# Side-chain swaps in a minibinder against a DUF4248 protein

The target is a DUF4248 domain-containing protein from Bacteroidaceae.

Target sequence: MKELIEEKKFEMRAYDKVELALLYCPGRSAESALKTLMRWIKQCQPLMQALGGIGYNVRRHRFLRQEVEQIVRHLGEP

Starting binder: EELLDRLARLFRRGEISQEELLELVREYFREEGITSARAARRVLRRLERRYRRLIETGRPAERERYKDERKILRWAIEEVARELQ

Every structure here, and every gain, loss or tie, is a computational estimate rather than a measurement.

## R65L

The starting binder is the first incumbent, the design to beat. Is R65L, in its helix 4, an upgrade?

Result: No, a large predicted downgrade. R65 only grazes target E77 and P78, yet the leucine mutant has no reliable docked pose. Arginine may complement the negative charge at the target's C-terminus, but such light contact does not explain so large a loss.

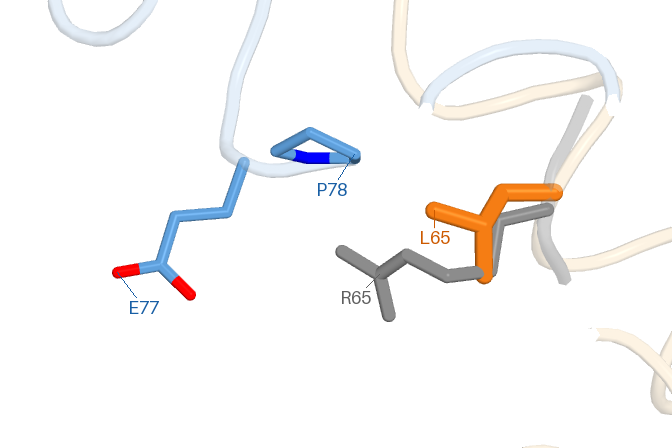
R65L laid onto the incumbent's pose, with the old side chain gray, the new one orange, and target E77 and P78 blue. These views use one predicted model apiece and draw its polar contacts as dashes; only those that persist from model to model count as bonds in the text.

## P60I

Would P60I, at the start of helix 4, be a gain or a loss for binding?

Result: A large predicted gain. Proline rests against target L75, while isoleucine reaches both L75 and W40. The branched hydrocarbon probably covers this hydrophobic patch better. Binder Y28 loses its packing against target M1, and binder E31 its hydrogen bond there, but P60I becomes the incumbent.

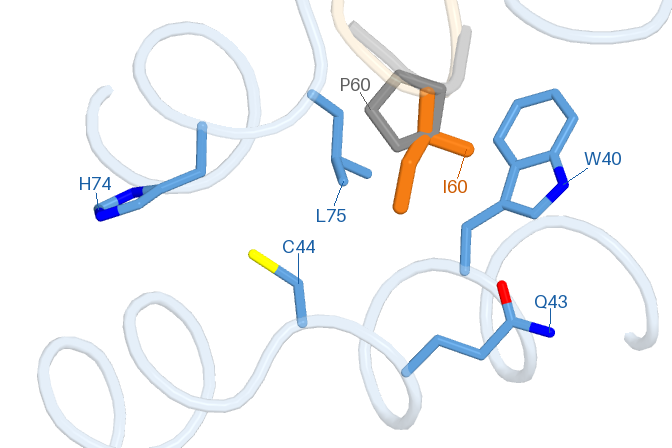
P60I beside target W40, C44 and L75.

## D5L, R9E and I60P

Is a mutant with D5L and R9E in helix 1, plus I60P, an improvement over the incumbent?

Result: No, it is predicted to be a long step backward. No convincing complex emerges. D5 has no lasting target contact, but R9E puts a negative charge where arginine pairs with target E7, and I60P undoes the previous gain. Either could be responsible.

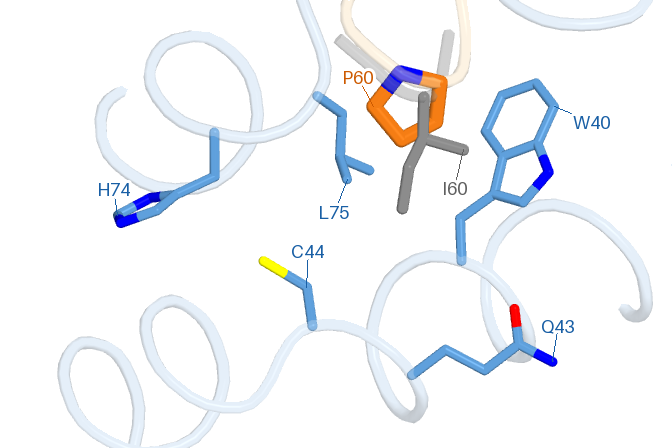
I60P beside target W40, C44 and L75.

## L3D

What outcome do you predict for complex formation with L3D, in helix 1?

Result: Complex formation is predicted to be essentially unaffected. Leucine touches target M1 and K2. Aspartate keeps only M1, while binder R6 gains a salt bridge to target E7. This position does not seem to need a hydrophobic side chain. The swap is not carried forward.

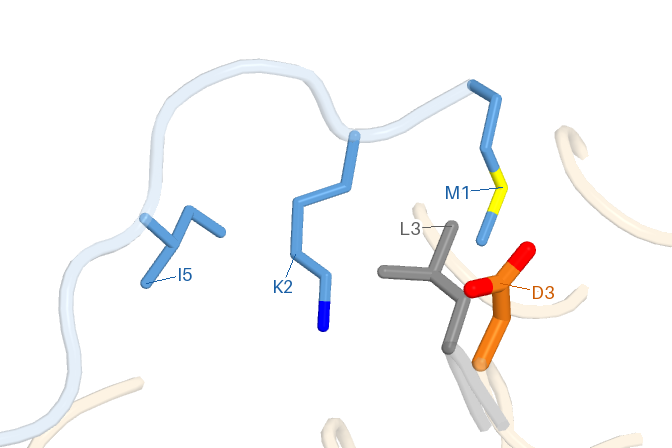
L3D near target M1, K2 and I5.

## L24M

Can I order L24M, in helix 2, without worrying about losing binding?

Result: Yes, binding is expected to hold steady. Leucine lies against target M1 and I5, whereas methionine meets target L4. One hydrophobic contact apparently substitutes for another. The incumbent keeps L24.

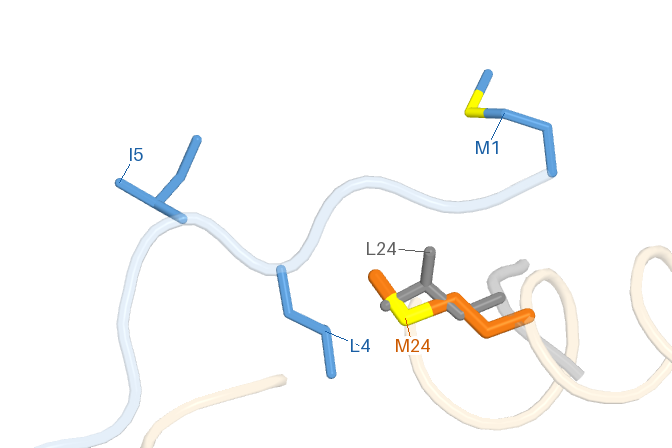
L24M near target M1, L4 and I5.

## R59N

True or false: R59N, in the loop before helix 4, makes predicted binding less tight than the incumbent's.

Result: True, modelled binding is much weaker. R59 hydrogen-bonds to the backbone of target V72 and R73 and lies along H74, L75 and G76. Asparagine manages only a backbone hydrogen bond to H74 and contact with L75, probably because it is too short to span the stretch. Binder R6, R13 and E15 gain polar contacts, but I60 loses target L75 and binder R12 loses target Y24 and P26.

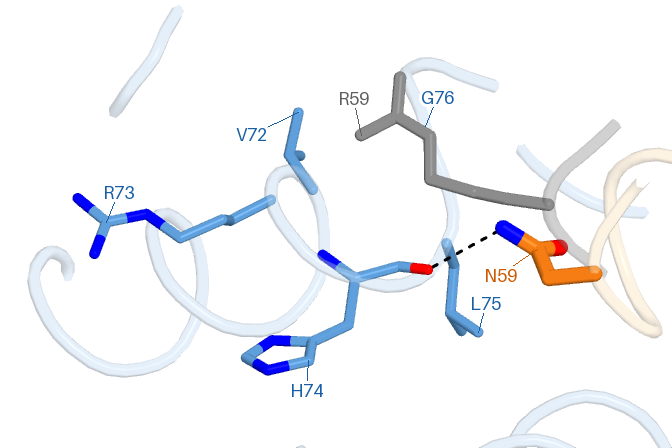
R59N alongside target V72 through G76.

## R59W

Is R59W, at the same loop position, an upgrade?

Result: No, a severe computed downgrade. The mutant cannot be placed on the target with confidence. Tryptophan offers bulk, but lacks the flexibility and positive charge that suit backbone carbonyls at the end of a target helix. Together with R59N, this suggests that neither size nor polarity alone replaces arginine.

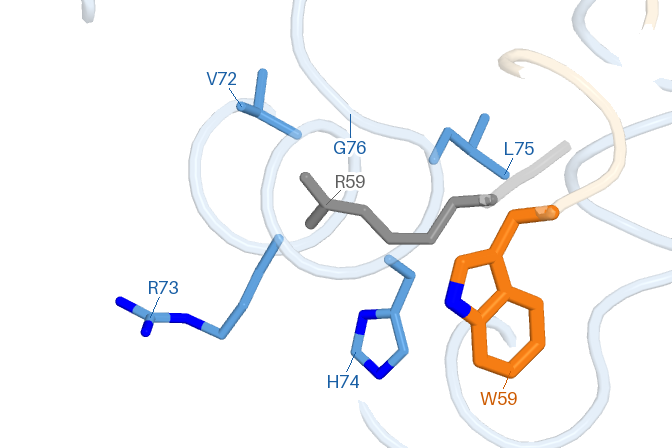
R59W alongside target V72 through G76.

## R13D, E31L and E62D

Would combining R13D in helix 1, E31L in helix 2 and E62D in helix 4 be a gain or a loss for binding?

Result: A heavy predicted loss. No dependable pose remains. In the incumbent, R13 skims target E7, K8, P26 and P78, binder E31 brushes target M1, and binder E62 sits against target G76. An aspartate near E7 might be repelled, and a shorter residue 62 might miss G76, but the effects cannot be separated.

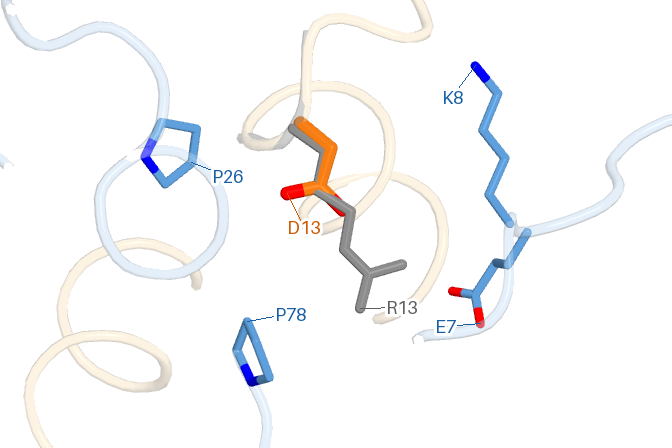
R13D laid onto the incumbent's pose, near target E7, K8, P26 and P78.

## R13W

Is the R13W mutant an improvement over the incumbent for binding the target?

Result: No, it is a predicted step backward. Where arginine makes only glancing contact, tryptophan settles against target K8, P26 and P78 and hydrogen-bonds to the backbone of target L23. Meanwhile, binder L10 loses target I5. Added contacts need not make a better design, and the positive charge near target E7 may be worth more.

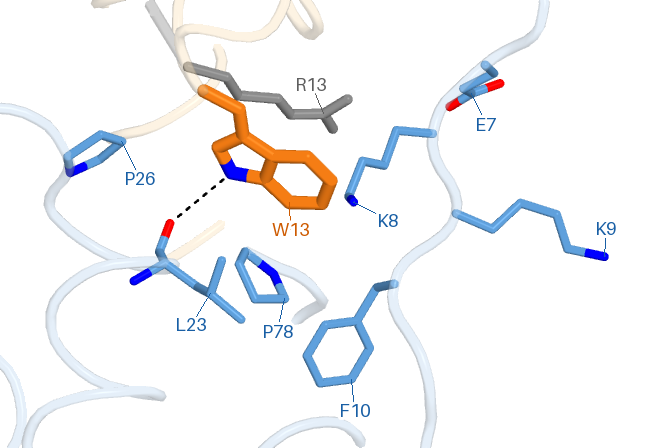
R13W among target E7, K8, L23, P26 and P78.

## R12A

How do you predict R12A, in helix 1, affects complex formation?

Result: Complex formation is predicted to be disfavoured. R12 hydrogen-bonds to the backbone of target Y24 and leans on P26. Alanine has no side-chain donor and hardly reaches P26. A new hydrogen bond from binder R9 to the backbone of target P78 apparently does not compensate.

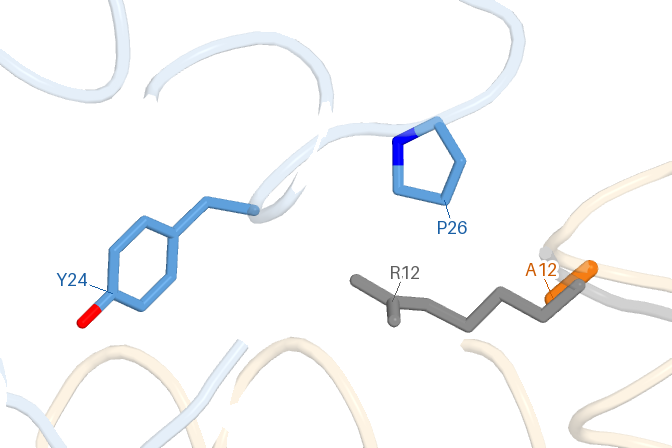
R12A beside target Y24 and P26.

## R6N

Can I order R6N, also in helix 1, without worrying about losing binding?

Result: No, binding is expected to drop. R6 lies against target E7, which asparagine scarcely touches. A long, positive side chain probably suits this acidic neighbour better than a short, neutral one.

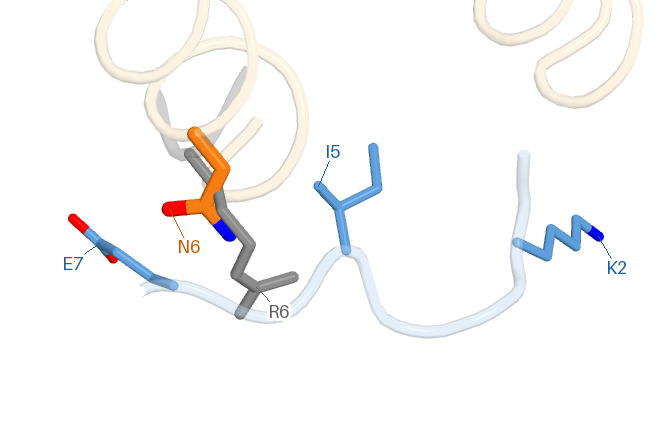
R6N near target K2, I5 and E7.

## R9K

True or false: the R9K mutant is predicted to bind less tightly than the incumbent.

Result: True, and by a wide computed margin. R9 forms a salt bridge from helix 1 to target E7, and with lysine there is no trustworthy pose. Since the charge is unchanged, arginine's reach or its forked hydrogen-bonding group may be what matters.

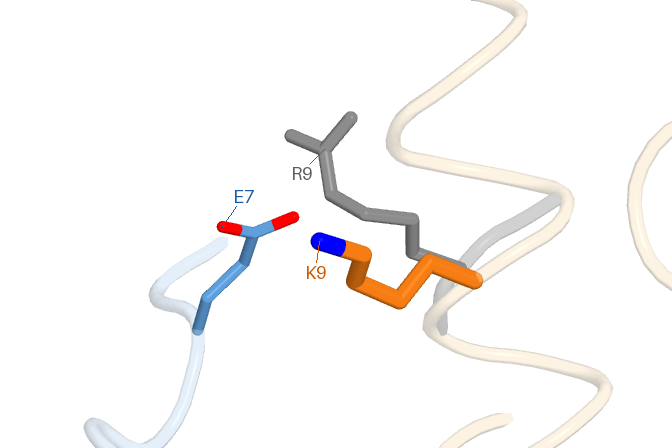
R9K laid onto the incumbent's pose, beside target E7.

## E64Y

Is E64Y, in helix 4, an upgrade?

Result: Yes, a predicted upgrade. Glutamate contacts target W40. Tyrosine keeps that contact, adds target C25 and hydrogen-bonds to target R28. Its ring plausibly suits the nonpolar surface while its hydroxyl serves the polar edge. The incumbent now carries P60I and E64Y.

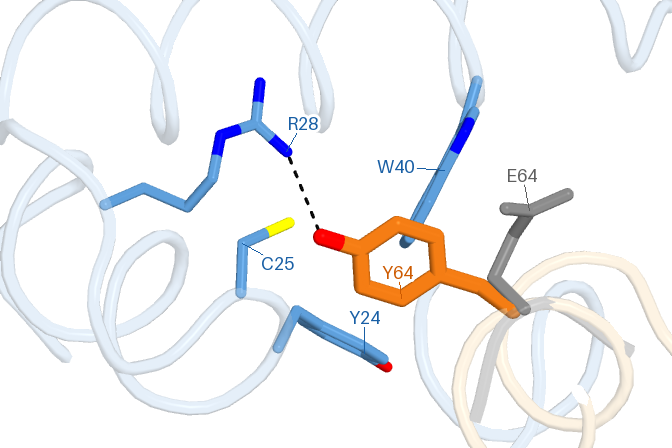
E64Y among target Y24, C25, R28 and W40.

## L3D, L7A and D68E

Would L3D and L7A in helix 1, with D68E in helix 4, be a gain or a loss for binding?

Result: A predicted gain. Binder position 3 trades contact with target M1 for packing and a salt bridge with target K2. Binder L7 only brushes target L4, and A7 has no lasting target contact, nor does either residue at 68. Elsewhere, binder R6 gains hydrogen bonds to the backbone of target K2 and I5, and binder L10 meets target E7. Binder R12 lets go of target Y24 and P26, and binder E27 stops packing against target M1.

L3D alone is neutral in the earlier background, so no single swap can take the credit. All three join the incumbent.

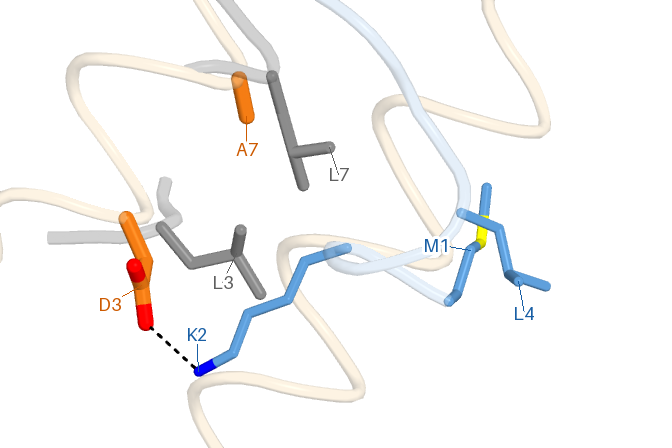
L3D and L7A near target M1, K2 and L4.

## R9L, L24Y and R65M

Is a mutant with R9L, L24Y and R65M, in helices 1, 2 and 4, an improvement over the incumbent?

Result: No, it is modelled as a major step backward. The binder finds no credible placement. The swaps remove the R9 salt bridge to target E7, enlarge a side chain that sits against target M1, K2 and I5, and replace the arginine that now hydrogen-bonds to the backbone of target E77. Earlier single swaps cast suspicion on positions 9 and 65, but do not clear L24Y.

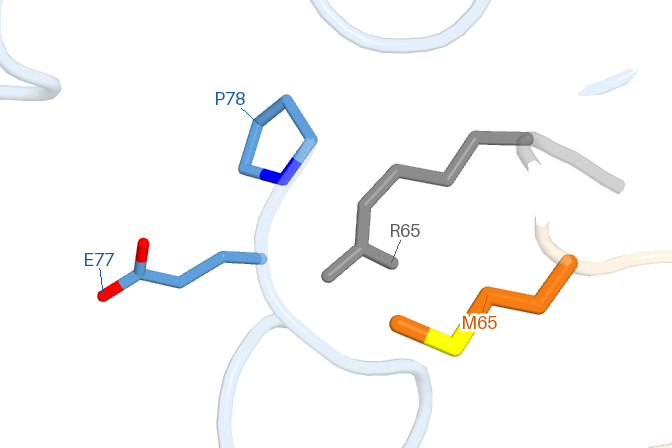
R65M laid onto the incumbent's pose, beside target E77 and P78.

## R49K, R59N and I60P

What do you predict for complex formation when R49K, in helix 3, accompanies R59N and I60P?

Result: Complex formation is predicted to be strongly disfavoured. The docking is uncertain. R49 has no regular target contact, whereas R59 grips the backbone of target V72 and R73, and binder I60 covers target W40 and L75. N59 and P60 each fare poorly in earlier comparisons, so they are the likelier causes.

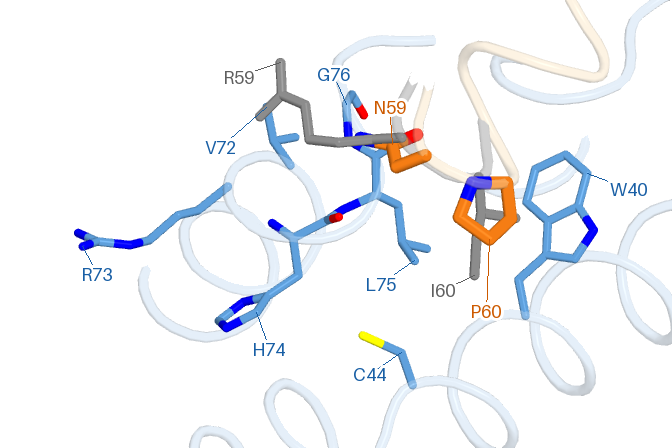
R59N and I60P laid onto the incumbent's pose, near target W40, C44 and V72 through G76.

## L24V

Can I order L24V, in helix 2, without worrying about losing binding?

Result: No, predicted binding drops. Leucine touches target M1, K2 and I5, while valine makes no sustained contact. Binder D3 loses its packing and salt bridge with target K2, and binder R6 its hydrogen bond to that residue, although binder R12 regains target P26. Given the earlier tolerance of methionine, position 24 seems to need length as well as hydrophobicity. The swap is not kept.

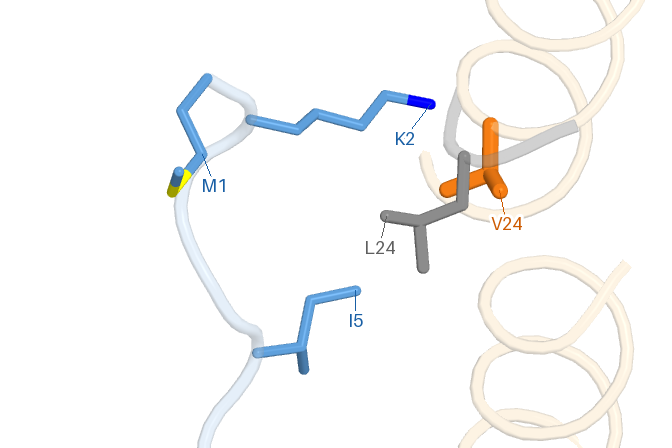
L24V near target M1, K2 and I5.

## The final design and what the target wants

The best design carries L3D, L7A, P60I, E64Y and D68E. It is predicted to bind far better than the starting binder, and its interface is modelled with confidence.

Final sequence: EEDLDRAARLFRRGEISQEELLELVREYFREEGITSARAARRVLRRLERRYRRLIETGRIAERYRYKEERKILRWAIEEVARELQ

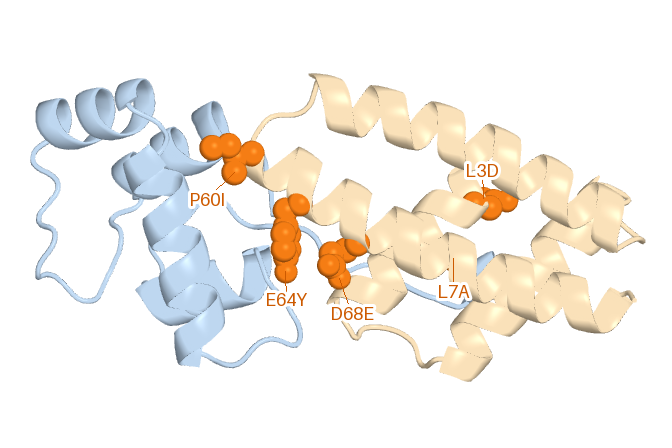
The final complex, with the target pale blue, the binder pale orange, and side chains that differ from the start as orange spheres.

The predictions favour hydrophobic cover for target W40 and L75. Binder I60 and A61 supply it, with A61 also making a backbone hydrogen bond to L75. Binder Y64 extends the patch to target C25 and offers a hydroxyl to target R28. Next to this patch, they favour arginine at binder position 59, reaching the backbone of target V72 and R73, and at 65, reaching that of target E77.

Around target E7, they favour arginines at binder positions 6, 9 and 13. Binder R12 helps in an earlier background, though its contacts are absent from the final interface. The target's N-terminal residues are best met by a long hydrophobic side chain at binder position 24, either leucine or methionine. Binder D3 pairs with target K2, but shows a benefit only in company with A7 and E68.

In the binder, the predictions argue against proline at 60, asparagine or tryptophan at 59, leucine at 65, tryptophan at 13, and shortened side chains at 6, 12 and 24. Even lysine at 9 is best avoided, since matching the charge does not appear to be enough.